Biochemist: A tryptophan stands out in this site, set in a helix of shikimate kinase from Actinomycetes.

The target sequence is MSGPLAVFVGPMGSGKTRIGKRVAAALGVPFTDTDKVIVAQHGPIAELFDTHGEPHFRALERDTVREALTGAGIVSLGGGAVLDASTRELLAAHRVVYLTITAEAVASRLGDGKRPLVRGGIGDWQRIYDERKPVYESLASVTFDTSRLPYDRIAADVVTWLEAR

The starting minibinder, whose residues the mutations refer to, is NENLEEFISMIYEFMDYGLERMKGFIDEFAPQFDQEDPELRRALRSFNRRLARRRERVARGEITPGSQ

Structure prediction before any mutation:
Amino acid sequence: MSGPLAVFVGPMGSGKTRIGKRVAAALGVPFTDTDKVIVAQHGPIAELFDTHGEPHFRALERDTVREALTGAGIVSLGGGAVLDASTRELLAAHRVVYLTITAEAVASRLGDGKRPLVRGGIGDWQRIYDERKPVYESLASVTFDTSRLPYDRIAADVVTWLEAR
Amino acid sequence: NENLEEFISMIYEFMDYGLERMKGFIDEFAPQFDQEDPELRRALRSFNRRLARRRERVARGEITPGSQ
Repeated sequence: MSGPLAVFVGPMGSGKTRIGKRVAAALGVPFTDTDKVIVAQHGPIAELFDTHGEPHFRALERDTVREALTGAGIVSLGGGAVLDASTRELLAAHRVVYLTITAEAVASRLGDGKRPLVRGGIGDWQRIYDERKPVYESLASVTFDTSRLPYDRIAADVVTWLEAR
Repeated sequence: NENLEEFISMIYEFMDYGLERMKGFIDEFAPQFDQEDPELRRALRSFNRRLARRRERVARGEITPGSQ
């Protein structure tokens, strides 16, 4: 019955938070970023990793996502949240918006306009994304490429899709 | 700054997925941000500490380069 209208997934840098907020505002519903919920409840992610390690962070992330999926509005997941099998099982019952982005666009958003070839570090981002891409694709109800369009346009397209049933 | 928050999140997401490989990504993009920001400094120190520990384990033969 209840639950979020949409759940955003995709790699870090794809605009999930910015686009998700705009979609939530357009629909007049709350927006939840699960990474920010973790920080609010448990403190800085840096401290969680340093003190307790990644398995602890992933357990907090799983629990935070589960709780967010009982709520309302628009939910955005961290890039690695979908790697958890129980999270993927829950997502099967939800409308999942997958946002994609090219490595070149990520580098442009983080950098001063330099190309990824300066040091090659964006290629490592690409490899991690390539490993996760089949998981995002398997979950997606719909896919939007954020590489070349303004966030407002993509948000409007998501709203249109959600309202069309 | 949303770009800074996103970059810090990337550092933590990548911390266990190839520390040597992600060092290059971090070094390439970190200079675009305020180096005195306490959250960024904390994230960079944590990443570099974990990388140093992995390099020591590799040097002692306890793990194979590229295995994690």

Structural biologist: Every structure and binding outcome here is computed rather than measured.

Biochemist: Is binding enhanced by F29Q?

Structural biologist: No, it is predicted to be diminished. F29, in the binder's second helix, rests against the target's A107, L110 and I122. Glutamine leaves the binder without a reliable placement, probably because a polar amide suits that greasy patch poorly.

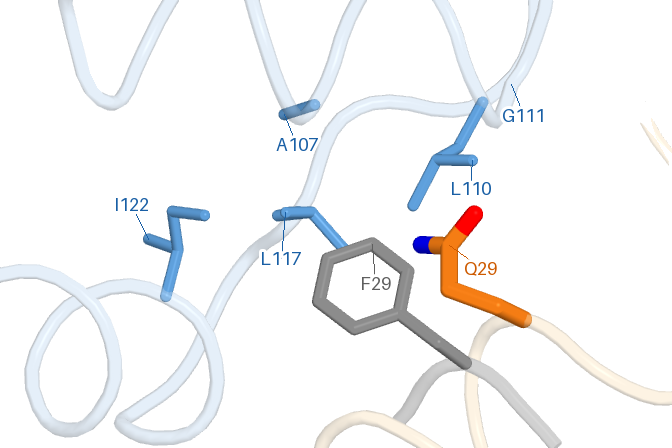
F29Q near the target's A107, L110 and I122, with the old side chain gray, the new one orange and target residues blue. The close-ups each come from a single predicted structure, whose polar contacts are dashed; the description keeps to bonds found in a majority of the models.

Biochemist: How does G18E compare with the incumbent?

Structural biologist: It far outperforms it in predicted affinity and becomes the incumbent. Glycine in helix 2 has no steady partner, whereas glutamate lies against the target's I128 and forms a salt bridge with its R132. Binder residues 12, 14 and 15 also engage the target's R58, while E6 leaves the target's G13. The new charge pair may reseat the binder.

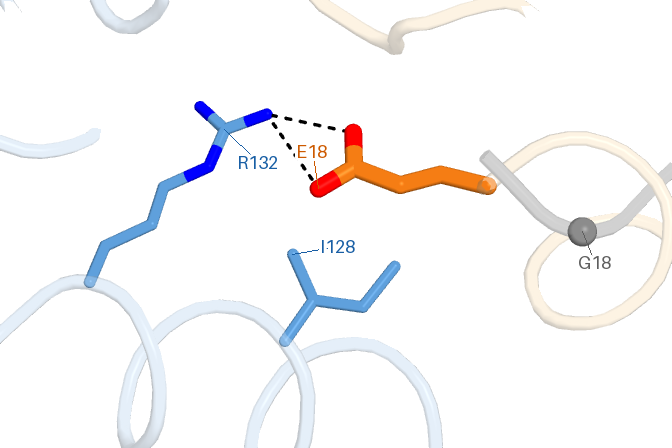
G18E with the target's I128 and R132.

Biochemist: Does G24N help or hurt?

Structural biologist: It hurts predicted binding badly. This helix 2 glycine only grazes the target's G121 and D124, and asparagine adds just a brush with R119. Yet the binder's Y12 loses its hold on the target's I45, F49 and R58. Perhaps a side chain here tilts the binder.

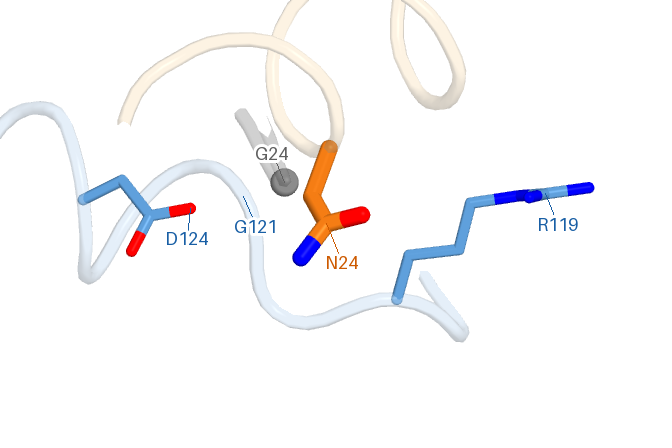
G24N beside the target's R119, G121 and D124.

Biochemist: Does Y12F enhance binding?

Structural biologist: No, the prediction is essentially unaltered, so tyrosine stays. Either ring, on helix 1, covers the target's I45, A46 and F49, and the backbone hydrogen bond to its R58 persists. The hydroxyl seems dispensable.

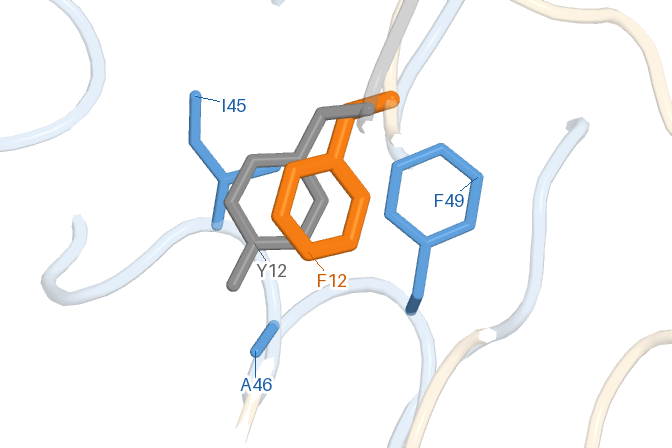
Y12F against the target's I45, A46 and F49.

Biochemist: Where does R50E stand against the incumbent?

Structural biologist: It falls far short in the predictions. The binder's R50, in helix 3, leans on the target's F49 and pairs with its E54, though the target's R58 is also close. Glutamate yields no dependable complex, plausibly because attraction to E54 turns into repulsion.

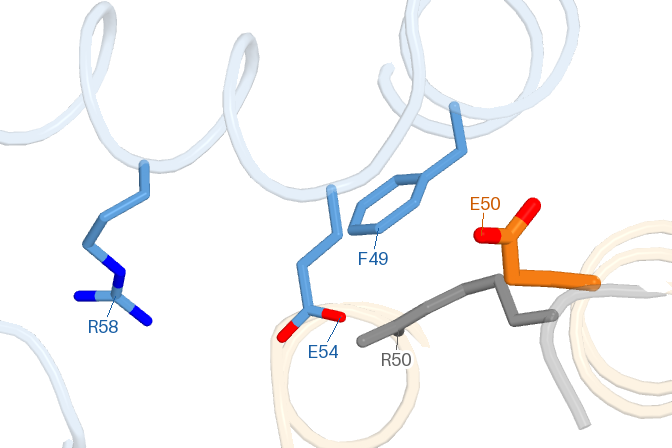
R50E near the target's F49, E54 and R58.

Biochemist: Is F14D a help or a hindrance?

Structural biologist: A severe hindrance, with no convincing binding mode predicted. F14, in the loop after helix 1, hydrogen-bonds to the target's R58 through its backbone. Aspartate could do that too, so the contacts don't explain the loss.

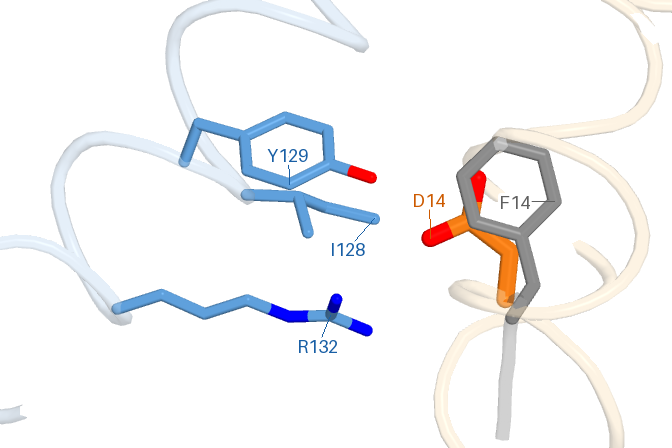
F14D laid onto the earlier design's pose, near the target's I128, Y129 and R132.

Biochemist: Is binding improved by R50W?

Structural biologist: No, it is predicted to be greatly diminished, and the binder's placement becomes uncertain. Tryptophan could in principle cover the target's F49, but it cannot replace arginine's salt bridge to E54, and its rigid bulk may fit poorly.

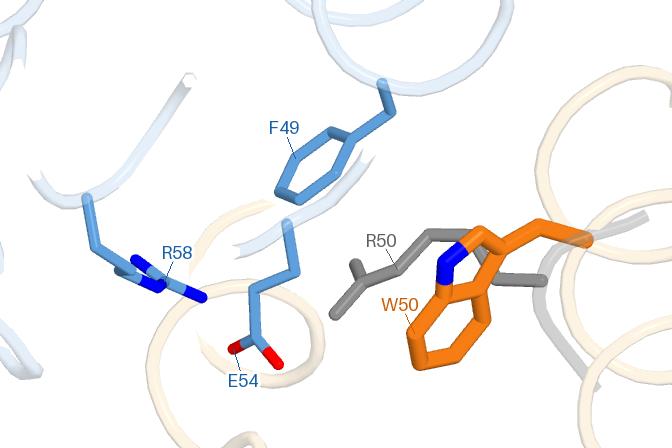
R50W laid onto the earlier design's pose, by the target's F49, E54 and R58.

Biochemist: How does E28Y+R50M measure up?

Structural biologist: It falls far below the incumbent, with no trustworthy complex predicted. E28, in helix 2, touches the target's L117 and hydrogen-bonds to the backbone of G121. The variant replaces both that glutamate and the arginine that pairs with the target's E54, so this result alone cannot divide the blame.

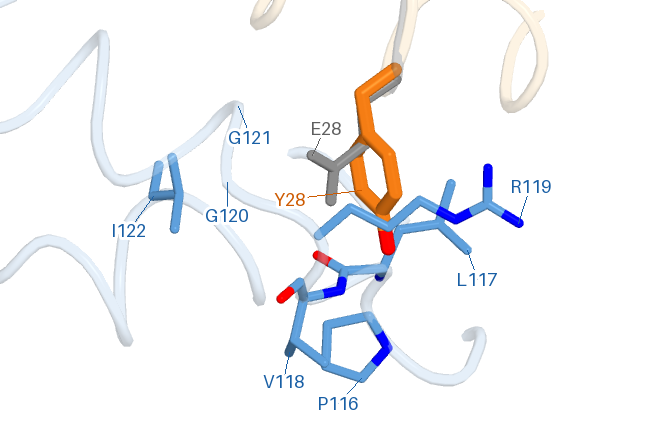
E28Y laid onto the earlier design's pose, beside the target's P116 through I122.

Biochemist: Does E28K help or hurt?

Structural biologist: Neither, by prediction, so glutamate stays. Lysine gives up the hydrogen bond and the contact with the target's L117, and rests along V118 and G121 instead. Apparently a flexible side chain of either charge serves here.

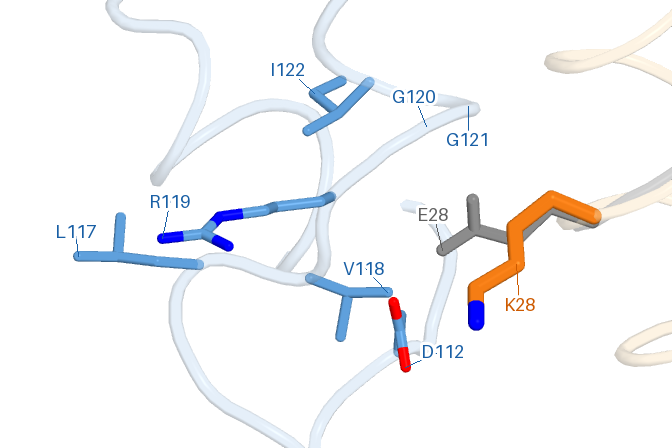
E28K beside the target's L117, V118 and G121.

Biochemist: Is binding enhanced by F25L?

Structural biologist: No, predicted binding drops sharply. F25, in helix 2, nestles among the target's L110, G121, I122 and that tryptophan, W125. Leucine gives no settled arrangement, which suggests that the space needs a broad ring as well as hydrophobicity.

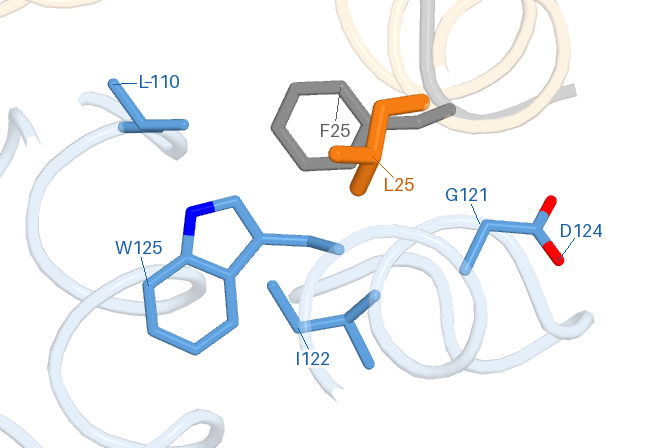
F25L laid onto the earlier design's pose, among the target's L110, G121, I122 and W125.

Biochemist: How does R50M alone compare?

Structural biologist: It falls short in predicted affinity. Methionine retains the contact with the target's F49 but loses the bridge to E54, and the binder's R53 loses its hydrogen bond to the F49 backbone. The drop is smaller than for E28Y+R50M, implying that tyrosine adds a cost in that pair.

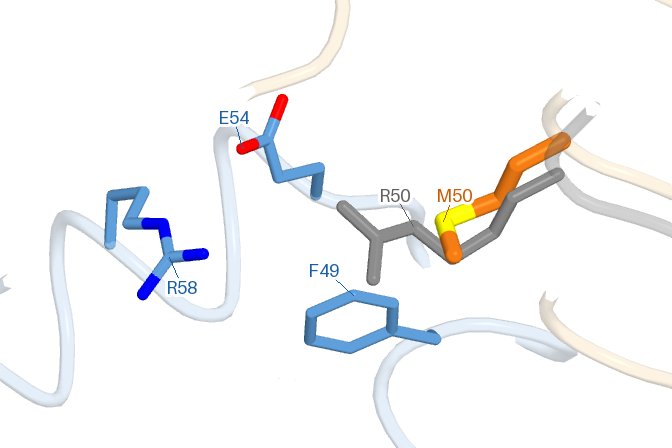
R50M with the target's F49, E54 and R58.

Biochemist: Does R21E help or hurt?

Structural biologist: Neither in the predictions, and arginine remains. From helix 2, R21 touches the target's I128 and pairs with E131. Glutamate pairs with the target's R127 instead, while sitting near the acidic D124. This mixed surface seems to offer either charge a partner.

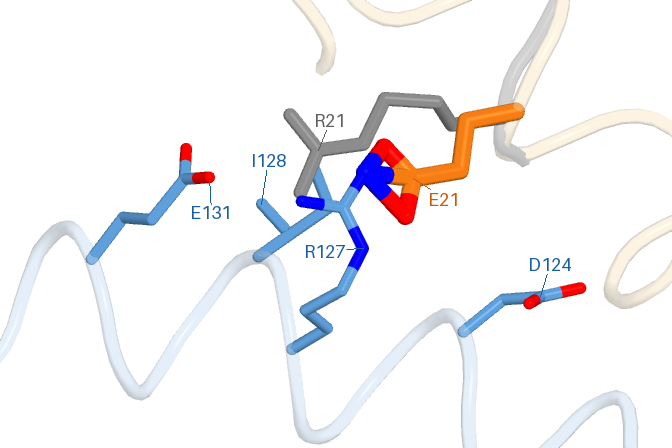
R21E among the target's D124, R127, I128 and E131.

Biochemist: Does R50L strengthen binding?

Structural biologist: No, it is predicted to weaken it greatly. Leucine touches the target's A46 and F49 but offers E54 nothing, and the binder's Y12 slips away from the target's F49 and R58. All these replacements remove the positive charge; methionine may cost least because it is long and flexible like arginine.

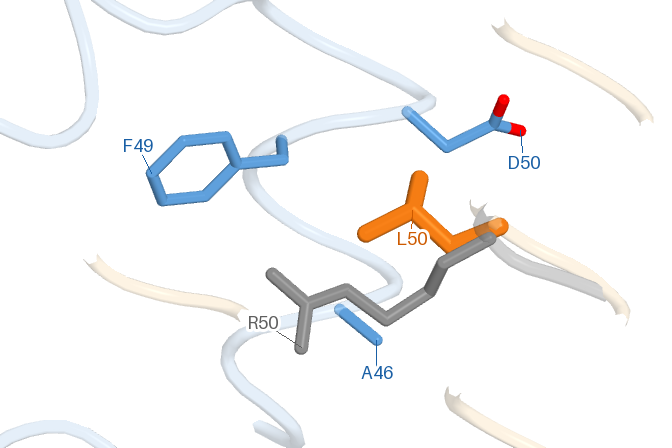
R50L near the target's A46, F49 and D50, with the old binder laid onto the new pose.

Biochemist: How does E13S fare against the incumbent?

Structural biologist: It outperforms it in predicted affinity and takes its place. At the end of helix 1, glutamate touches the target's G79 and forms a salt bridge with R132. Serine keeps the G79 contact and hydrogen-bonds to R132 through its backbone. With the binder's E18 already pairing with that arginine, another acid may be redundant, and a small residue may fit better.

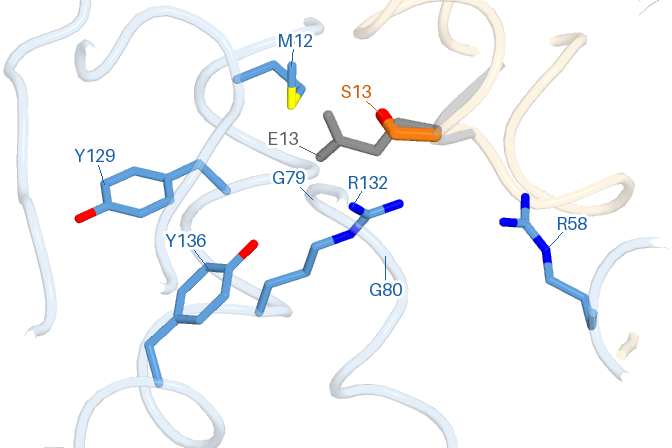
E13S near the target's G79, G80 and R132.

Biochemist: Does F7W+M22F help or hurt?

Structural biologist: It hurts predicted binding. Position 7, in helix 1, still meets the target's L110, and position 22, in helix 2, still meets its D124, W125 and I128. The binder's F29, however, loses the target's A107. Extra bulk may nudge the binder aside, though either mutation could be responsible.

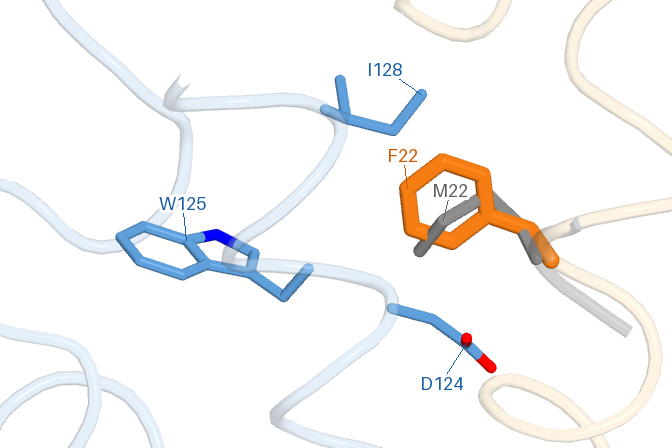
M22F against the target's D124, W125 and I128.

Biochemist: Is binding enhanced by Y12W+S46T?

Structural biologist: Yes, it is predicted to be enhanced, and this becomes the incumbent. Tryptophan keeps tyrosine's contacts with the target's I45, A46, F49 and R58. In helix 3, serine touches only the target's A46, while threonine also reaches F49 and hydrogen-bonds to D50. The larger ring, the added methyl or both may cover this patch better.

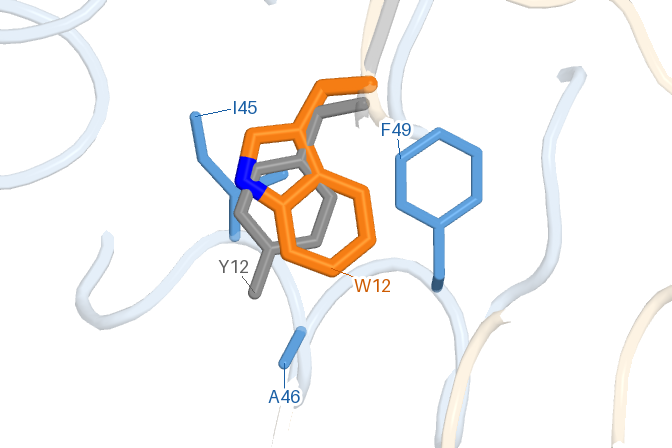
Y12W against the target's I45, A46 and F49.

Biochemist: How does F7K compare?

Structural biologist: It falls far short, with no reliable docking predicted. Phenylalanine lies against the target's L110, and a charged lysine is presumably a poor substitute beside that leucine. It might also disturb the binder's own fold.

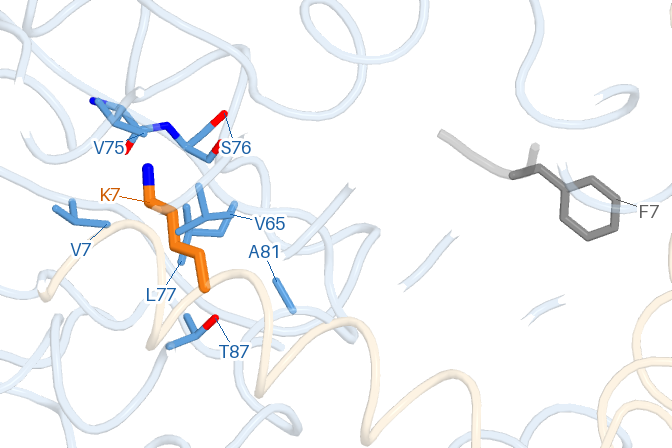
F7K laid onto the earlier design's pose, with target residues including V75, S76, L77 and A81.

Biochemist: Does Q32W help or hurt?

Structural biologist: Neither, as modelled, so glutamine stays. Late in helix 2, it hydrogen-bonds to the backbone of the target's G111 and touches R115. Tryptophan spreads over the target's L110, G111, R115 and L117, with a backbone hydrogen bond to R115. The wider coverage may merely offset the lost bond to G111.

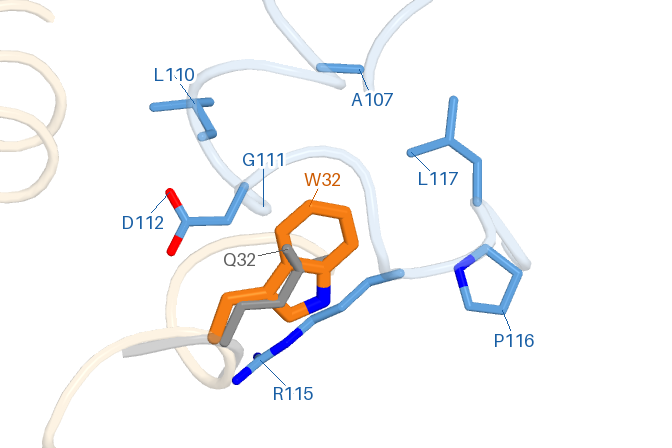
Q32W beside the target's L110, G111, R115 and L117.

Biochemist: Does W12L+E18Y improve binding?

Structural biologist: No, predicted binding is greatly diminished, and no credible complex emerges. The variant removes both the ring over the target's I45, A46 and F49 and the salt bridge to its R132. Either loss could matter, and their effects cannot be separated.

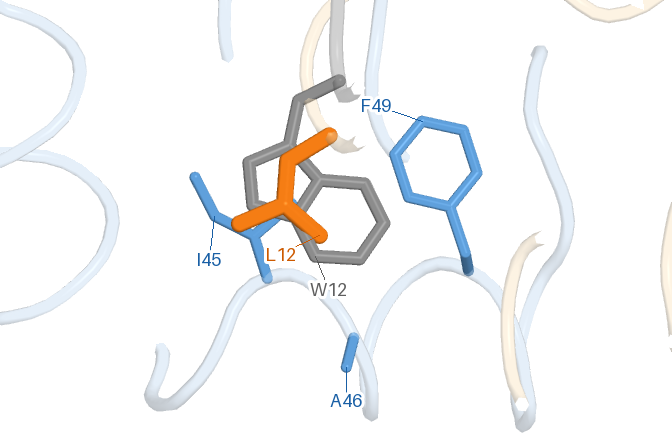
W12L laid onto the earlier design's pose, by the target's I45, A46 and F49.

Biochemist: Which design comes out best overall?

Structural biologist: The one carrying Y12W+E13S+G18E+S46T. It has a confidently modelled interface and far better predicted binding than the start.

Its sequence is NENLEEFISMIWSFMDYELERMKGFIDEFAPQFDQEDPELRRALRTFNRRLARRRERVARGEITPGSQ

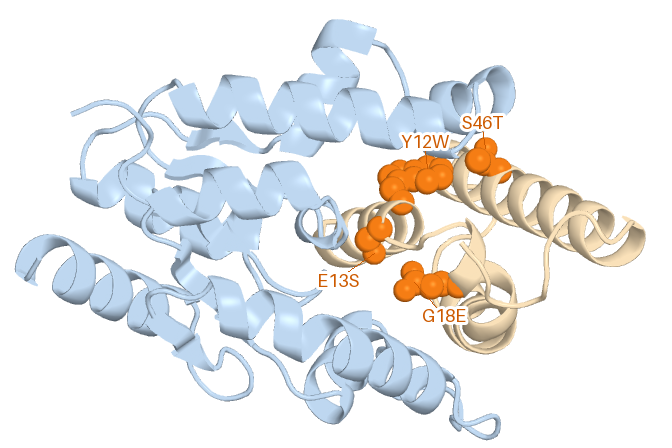
The final complex, with the target pale blue, the binder pale orange and the side chains that differ from the start as orange spheres.

Biochemist: So what does this target want from a binder?

Structural biologist: The predictions favor hydrophobic cover for two patches. Around the target's L110, I122 and W125, they favor phenylalanines at binder positions 7, 25 and 29, with methionine at 22. Over the target's I45, A46 and F49, they favor an aromatic ring at 12, best as tryptophan together with threonine at 46.

Near the target's R132, they favor glutamate at binder position 18 and a small serine at 13. They also favor keeping F14, G24 and R50, although that arginine's bridge to the target's E54 is not evident in the final model. Positions 21 and 28 tolerate charge reversal, and 32 accepts tryptophan, without predicted gain.

The changes to avoid are lysine at 7, glutamine at 29, aspartate at 14, asparagine at 24, shrinking F25, enlarging 7 and 22 together, and trading R50 for an acidic or hydrophobic side chain.